Interviewer: What is the target, and where does the binder sit?

Designer: It is dihydrodipicolinate reductase from Alphaproteobacteria, or possibly one domain of it. A helical, 94-residue minibinder lies across several of its strands and the adjoining loops.

Interviewer: The target sequence is: MKHLAWPVIWSMFFLPSVVTSAPSGGMTEAQLTDLLKNGATLQLGGEGQGYSGSLKLNKNGKGNGKAKTVDGTEISLKGTWSIKGDQFCRKWKGIDGGNEVCETWVLTSPRSVDVYKGDQKIGVNSW

The starting binder is: SEVFEEIDRLFGQATPGELRSRIKTFEEAAKALEKTQGPYAILLAALIKLLREAREALEKDPGKYEEAVRKALRFFRKNPEIFRLILAYVESQQ

Co-folded model of the target and the binder:
């Protein structure tokens, strides 16, 4: 992080300071666009995540899929997605209250990412 | 361990009235937490579905009590961190 220090007192008073909370090394808009411009089928979660599933991202900005938890409960994923700057933004019915969430995708292999909302890891996707 | 004993106490040893009430309380907690607990959003969405279906089944057929118990126990025993999260939320609202 280029901003390694800031006044502690300033952060307590809602100062308009630049604080980067996103993980470094996230995919850029160009990388996300190259990956997703023609649509994609993603694998969600997996070993250690408590669930696994698949998600089809259509090039028209719609998405649908399913996730199954380790106990056997299955849910559907449905909604919309877009790329907004260096973030993948999505809105799945019944997930995160149905609100839009914008994610930073950090490559962990050529075909796998850790997914972050701000500095909080929220999932794993692969293809 | 303590979490599995508590799961059994709250769901396995619940009377039908206690179970019905607890399903409603846990469903509401899961809905609230699902909005803010990003790492657990998928698991909480699954729990919401499970608890809603159990509540609806009990409304249609009170004899579905044993099935509702089995479903809740299975989920929480495989997802004890979700049980801890829900219980902490419920206790904080008292």
């Amino acid at each position: 992080m280029k901003h390694l220090a800031w006044p502690v007192i300033w952060s307590m008073f809602f100062l308009p300071s630049v604080v980067t909370s996103a993980p470094s090394g996230g995919m850029t808009e160009a990388q996300l666009t190259d990956l997703l411009k023609n649509g994609a089928t993603l694998q969600l979660g997996g070993e250690g995540q408590g669930y696994s599933g698949s998600l089809k991202l259509n090039k028209n900005g719609k998405g649908n899929g399913k996730a199954k938890t380790v106990d056997g409960t299955e849910i559907s994923l449905k909604g919309t997605w877009s790329i907004k700057g260096d973030q993948f933004c999505r809105k799945w019915k019944g997930i995160d209250g149905g609100n839009e969430v914008c994610e930073t995708w950090v490559l962990t292999s050529p075909r796998s990412v850790d997914v972050y909302k701000g500095d909080q890891k929220i999932g794993v996707n692969s293809w | 361990s303590e979490v599995f004993e508590e799961i059994d106490r709250l769901f396995g040893q619940a009377t039908p009235g206690e179970l019905r009430s607890r399903i409603k309380t846990f469903e509401e907690a899961a809905k609230a937490l699902e909005k803010t607990q990003g790492p657990y959003a998928i698991l909480l969405a699954a729990l919401i579905k499970l608890l809603r279906e159990a509540r609806e089944a009990l409304e249609k057929d009170p004899g579905k009590y044993e099935e509702a118990v089995r479903k809740a126990l299975r989920f929480f025993r495989k997802n004890p961190e979700i049980f801890r999260l829900i219980l902490a939320y419920v206790e904080s609202q008292q």

What is the evidence?

Designer: All structures and outcomes are computed predictions, untested by experiment.

Interviewer: The first trial is Ala45→Leu + Ala46→Leu, in the binder's third helix. Ala45 grazes the target's Ile75, Gly94 and Ile95, while Ala46 rests on its Thr73. What happens?

Designer: The pair is predicted to be deleterious, so the start remains the running best. Both leucines reach more of the target, including Ile75, but binder Arg74 loses its hydrogen bond to target Asp71. The bulk may disturb the fit elsewhere.

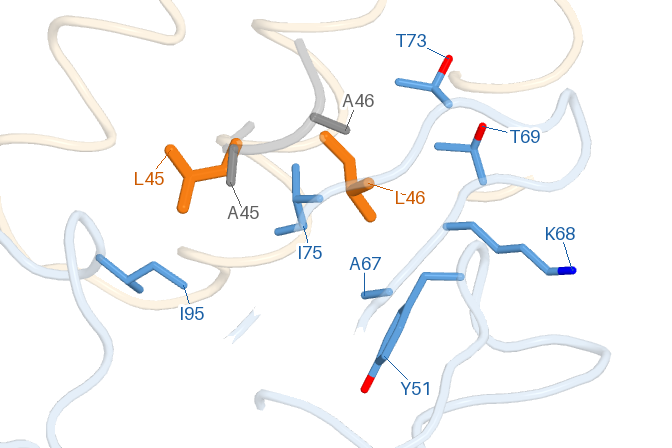
Ala45→Leu + Ala46→Leu near target Thr69, Ile75 and Ile95, with old side chains gray, new ones orange and target residues blue. The close-ups each come from a single predicted structure, whose polar contacts are dashed; the description keeps to bonds found in a majority of the models.

Interviewer: What about Glu34→Ser + Ala41→Ser? Glu34, in helix two, touches target Ile95 and hydrogen-bonds to the backbone of Asp96 and Gly97. Ala41, in helix three, skims that loop.

Designer: This is predicted to be beneficial, and both mutations carry forward. Ser34 largely lets go, while Ser41 hydrogen-bonds to target Asp96. That bond may help, as may removing a negative charge near the aspartate.

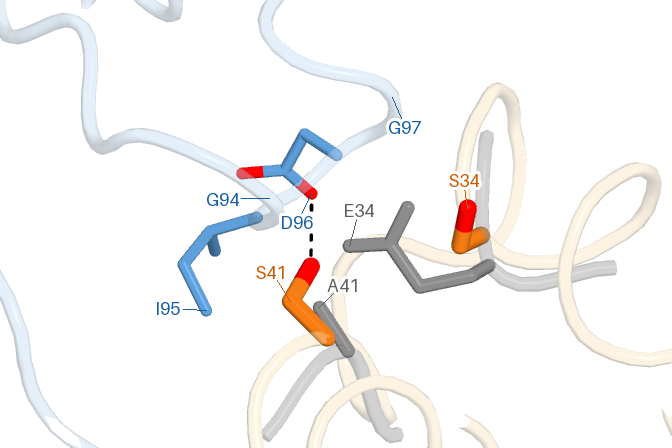
Glu34→Ser + Ala41→Ser beside target Ile95, Asp96 and Gly97.

Interviewer: And Ala46→Glu + Lys49→Arg? Ala46 now meets target Thr69 and Thr73, and Lys49, one turn along, hydrogen-bonds to the target's Glu74 backbone.

Designer: The prediction is strongly deleterious, with no reliable placement of the binder. Burying a charged glutamate in an alanine's space is a plausible cause, though the arginine could contribute.

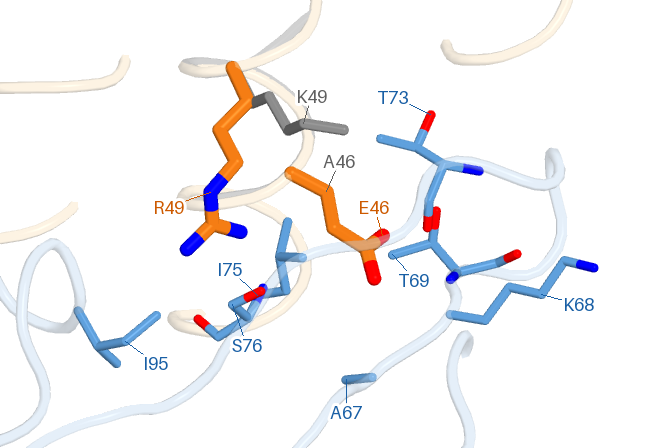
Ala46→Glu + Lys49→Arg laid onto the earlier pose, near target Thr69 and Thr73.

Interviewer: Leu43→Ser + Lys49→His changes that lysine and a helix-three leucine lying against target Gly50 and Thr69. How does it fare?

Designer: It is predicted to be neutral and is not kept. Both positions retain only glancing contact, while binder Leu50 settles against target Thr73, perhaps compensating.

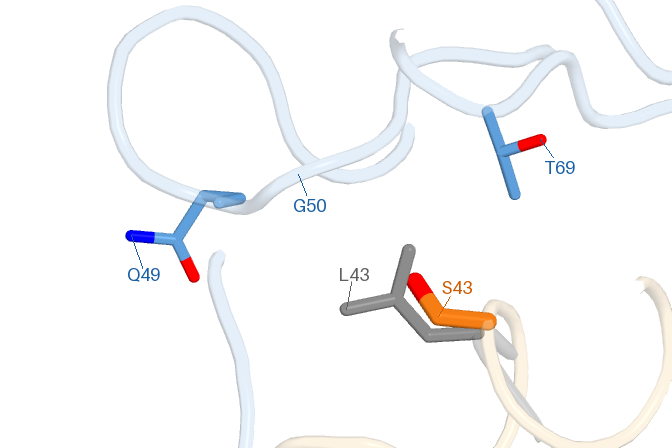
Leu43→Ser beside target Gln49, Gly50 and Thr69.

Interviewer: Take Lys35→Thr + Ser41→His. Lys35, in helix two, brushes target Asp96, Gly97 and Asn99, and Ser41 bonds to that aspartate.

Designer: The predicted effect is neutral, so neither stays. Thr35 remains peripheral. His41 preserves the bond and adds one to the target's Ile122 backbone, but binder Pro39 loses contact with Ile122, possibly an even trade.

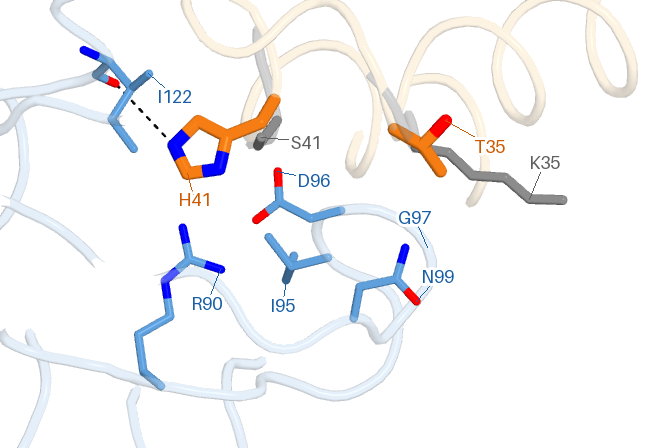
Lys35→Thr + Ser41→His near target Asp96, Asn99 and Ile122.

Interviewer: What of Ile42→Leu + Ala46→Gly? Ile42, in helix three, nestles against target Tyr51 and Ile75, and Ala46 against the two threonines.

Designer: They are predicted to be strongly deleterious. The binder shifts, Leu42 exchanges target Ile75 for Ile95, and Gly46 hardly reaches the surface. Altered branching and a missing methyl may spoil the fit, and glycine can also destabilize a helix.

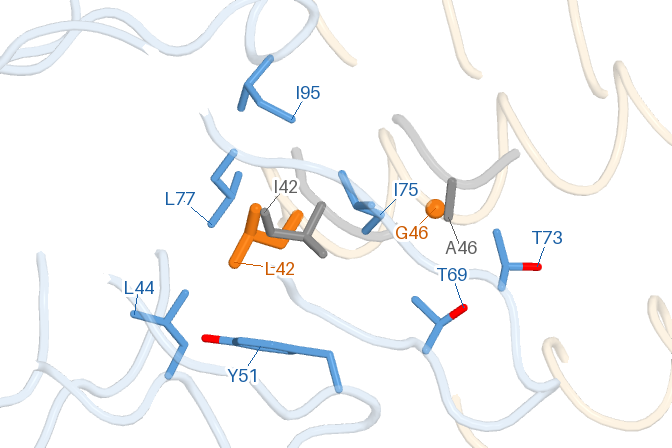
Ile42→Leu + Ala46→Gly among target Tyr51, Thr73, Ile75 and Ile95.

Interviewer: And Leu50→Gly + Lys78→Arg? Leu50, in helix three, lightly touches target Asp71 and Thr73, while Lys78, in helix four, leans on Asp71.

Designer: This trial is strongly deleterious in the prediction. Gly50 only grazes target Thr73, and Arg78 sits on Val70 instead. Those small changes hardly explain the loss; glycine may weaken the binder's own fold.

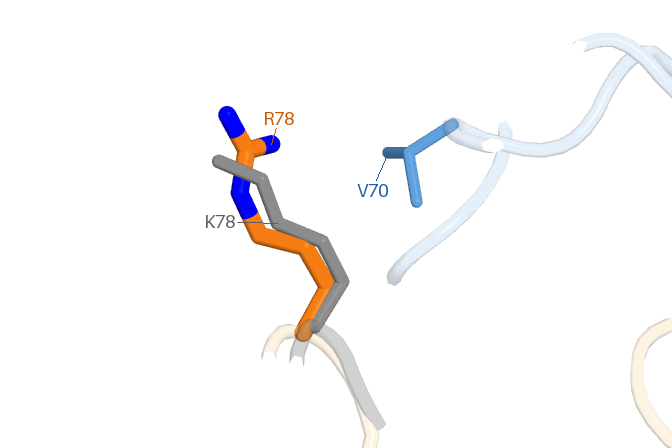
Lys78→Arg beside target Val70, with the old binder laid onto the new pose.

Interviewer: Consider Pro39→Lys + Leu43→Lys. Pro39, in the loop before helix three, contacts target Gln120 and Ile122, and Leu43 covers target Gly50 and Thr69.

Designer: The pair is predicted to be beneficial and joins the running best. Lys39 keeps the Gln120 contact, and Lys43 keeps both partners. Binder Ile42 gains target Ala67, and binder Asn79 hydrogen-bonds to target Asp71, so the benefit may lie in better overall seating.

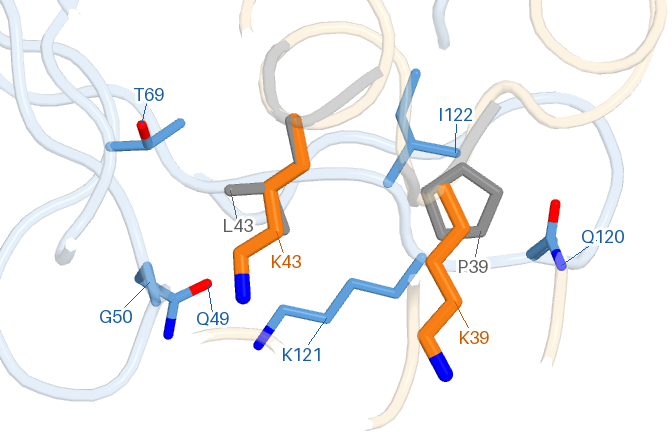
Pro39→Lys + Leu43→Lys near target Gly50, Thr69 and Gln120.

Interviewer: How about Ala45→Asp + Lys49→Trp? Ala45 still skims target Ile75, Gly94 and Ile95, and Lys49 bonds to the target's Glu74 backbone.

Designer: A strongly deleterious effect is predicted, and no dependable binding arrangement emerges. Aspartate probably suits those hydrophobic isoleucines poorly, and tryptophan may be hard to accommodate.

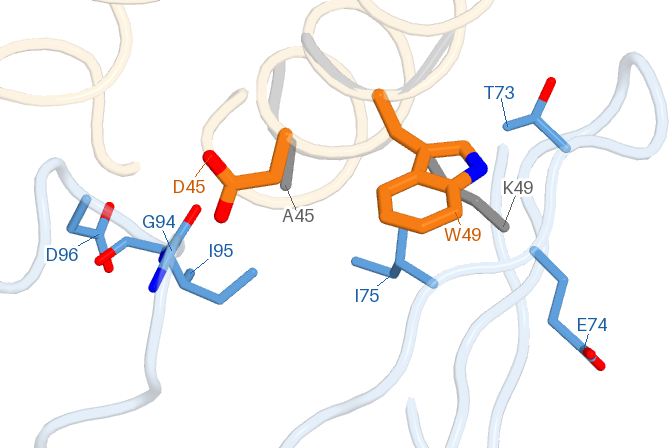
Ala45→Asp + Lys49→Trp laid onto the earlier pose, near target Glu74, Ile75 and Ile95.

Interviewer: Ile42→Met + Ala45→Gln changes the same alanine, along with the isoleucine contacting target Tyr51, Ala67 and Ile75. The result?

Designer: It is predicted to be deleterious. Met42 keeps those partners, and Gln45 meets target Ile95 and bonds to the Asp96 backbone. However, binder Ser41 loses its bond to Asp96, and Lys39 and Lys43 lose packing, suggesting a rearrangement that costs more than it gains.

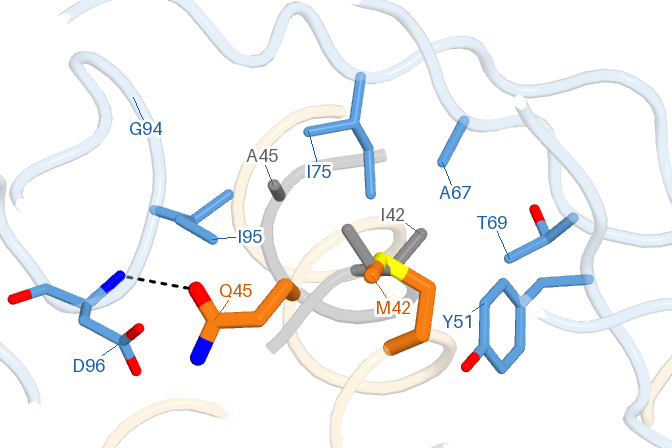
Ile42→Met + Ala45→Gln among target Tyr51, Ile75, Ile95 and Asp96.

Interviewer: And Gly38→Lys + Ile42→Thr? That pairs the same isoleucine with a loop glycine just brushing target Asp96 and Ile122.

Designer: The outcome is predicted to be strongly deleterious, leaving the binder's position uncertain. Smaller, polar threonine probably serves the hydrophobic patch badly, although the lysine's effect cannot be separated.

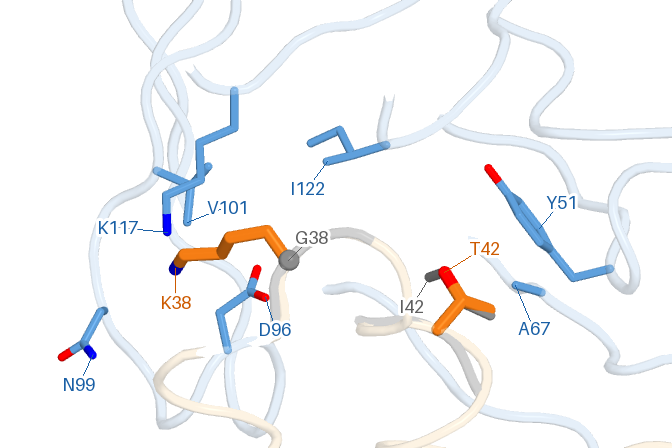
Gly38→Lys + Ile42→Thr laid onto the earlier pose, near target Tyr51, Asp96 and Ile122.

Interviewer: What does Lys39→Ala + Val69→Ala do? Lys39 touches target Gln120, while the binder's Val69, in helix four, has no lasting target contact.

Designer: It is predicted to be neutral, and the running best stands. Ala39 still reaches Gln120 and Ala69 stays off the interface, so the long lysine seems dispensable.

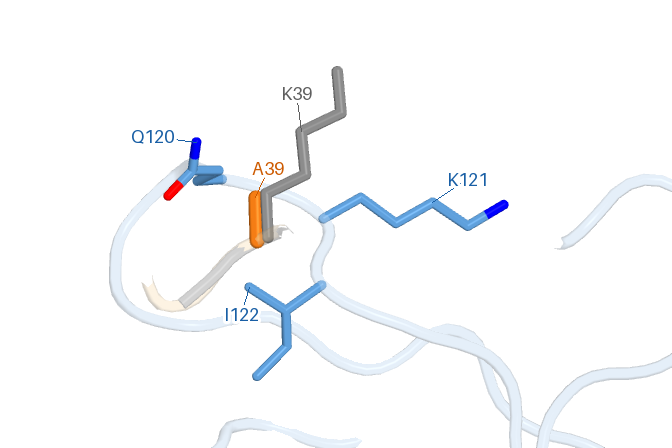
Lys39→Ala beside target Gln120, Lys121 and Ile122.

Interviewer: Take Gly38→Leu + Asn79→Leu. Gly38 grazes target Asp96 and Ile122, and Asn79, in the loop after helix four, bonds to target Asp71.

Designer: Together they are predicted to be beneficial, and both are kept. Leu38 fits among target Asp96, Val101, Lys117 and Ile122, while Leu79 lies on target Thr69 and Val70. Binder Lys43 trades its Thr69 contact for a bond to the target's Gln49 backbone. Added nonpolar packing may explain the gain.

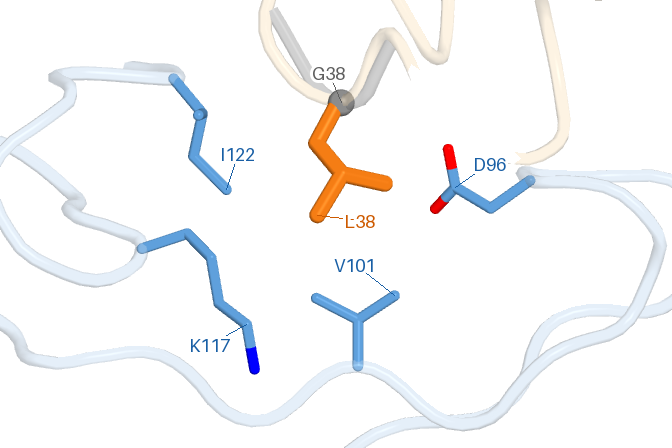
Gly38→Leu among target Asp96, Val101, Lys117 and Ile122.

Interviewer: What about Thr15→Ser + Leu38→Gly? Thr15 is a binder loop residue without persistent target contact, and Leu38 has the partners just described.

Designer: The prediction is neutral, so Thr15 and Leu38 stay. Ser15 remains uninvolved, and Gly38 makes only faint contact. Losing that packing costs little, which hints that Leu79 mattered more in the previous trial.

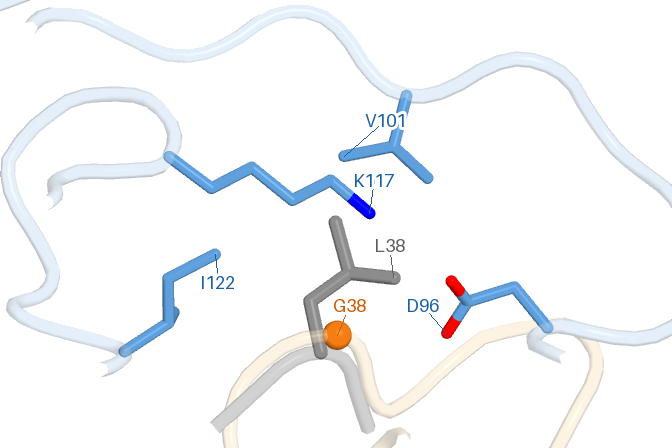
Leu38→Gly beside target Asp96, Val101, Lys117 and Ile122.

Interviewer: And Lys39→Leu + Ala45→Tyr? Lys39 now only skims target Gln120, Lys121 and Ile122, as Ala45 does Ile75, Gly94 and Ile95.

Designer: These mutations are predicted to be deleterious. Leu39 stays marginal and Tyr45 presses against the alanine's neighbours, but binder Leu38 loses target Ile122 and binder Lys49 loses target Ile75. The ring may act as a wedge.

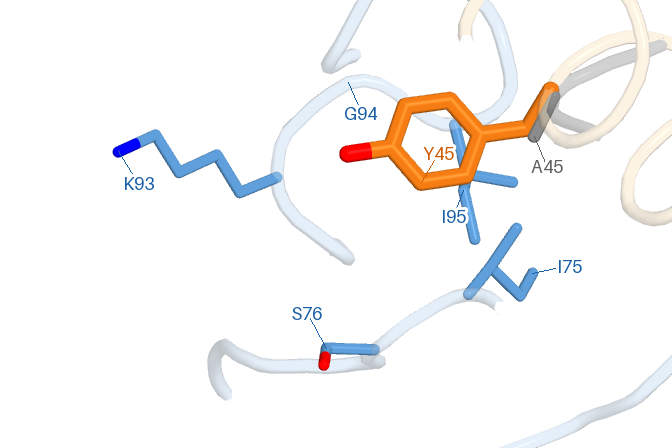
Ala45→Tyr beside target Ile75, Gly94 and Ile95.

Interviewer: Leu38→Arg + Lys39→Asp changes that lysine and the leucine lying among target Asp96, Val101, Lys117 and Ile122. How does it compare?

Designer: It is predicted to be deleterious. Asp39 hydrogen-bonds to target Gln120 and touches Ile122, while Arg38 retains only target Val101 and Lys117. Partly burying these charges, with arginine beside a lysine, may outweigh the new bond.

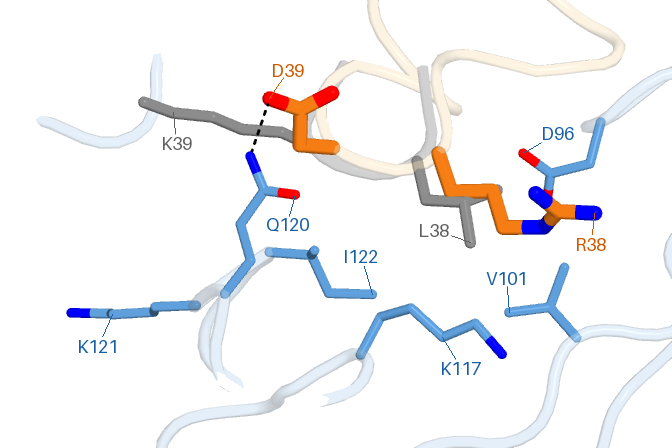
Leu38→Arg + Lys39→Asp near target Val101, Lys117 and Gln120.

Interviewer: Consider Arg74→Pro + Leu79→Lys. Arg74, in helix four, rests on target Asp71 and bonds to its backbone, and Leu79 covers target Thr69 and Val70.

Designer: The predicted effect is strongly deleterious. Pro74 loses steady contact, while Lys79 keeps target Thr69, gives up Val70 and forms a salt bridge with Asp71. Proline may also distort the helix, which a salt bridge is unlikely to offset.

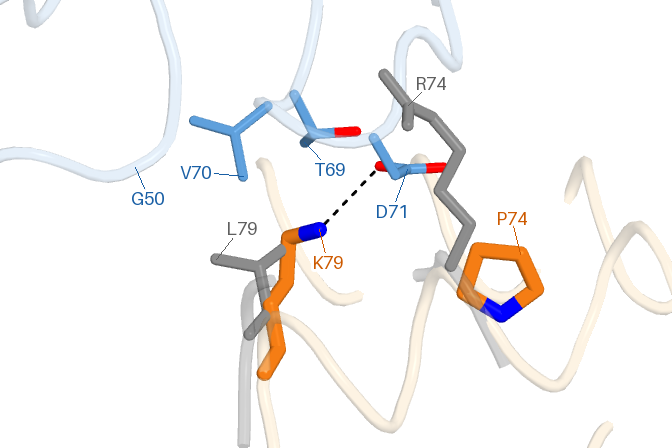
Arg74→Pro + Leu79→Lys near target Thr69, Val70 and Asp71.

Interviewer: Which design is best overall?

Designer: The one carrying Glu34→Ser + Gly38→Leu + Pro39→Lys + Ala41→Ser + Leu43→Lys + Asn79→Leu. It is predicted to be far better than the start, with a confidently modelled interface.

Its sequence is: SEVFEEIDRLFGQATPGELRSRIKTFEEAAKALSKTQLKYSIKLAALIKLLREAREALEKDPGKYEEAVRKALRFFRKLPEIFRLILAYVESQQ

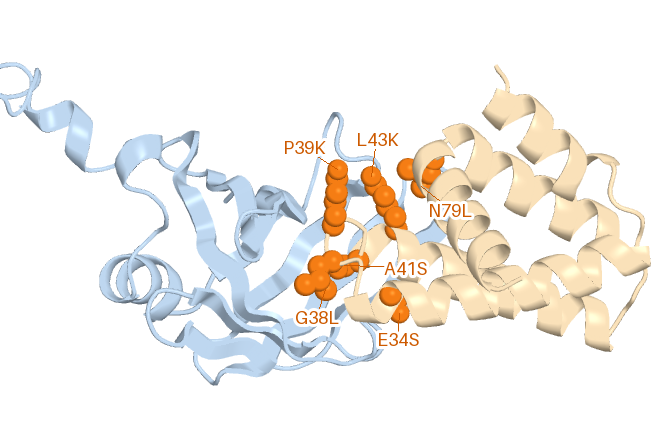
The whole complex, with the target pale blue, the binder pale orange and side chains that differ from the start as orange spheres.

Interviewer: So what does this target want from a binder?

Designer: Paired mutations make individual roles tentative, but the predictions favor a closely seated third helix. That means isoleucine at binder position 42 against target Tyr51, Ala67 and Ile75, small alanines at 45 and 46, and a hydrogen-bond donor at 41 for target Asp96. Alongside, binder Arg74, Phe75 and Lys78 gather around target Asp71, with nonpolar Leu79 covering target Thr69 and Val70.

Other binder positions look more forgiving: 38 accepts leucine or glycine, 39 lysine or alanine, and 43 and 49 tolerate some polar replacements. The predictions disfavor variants with bulk or charge at 45 and 46, replacements for Ile42, positive charge at 38, or glycine or proline within the contacting helices. Above all, they favor preserving the overall fit, since a new contact can cost existing ones elsewhere.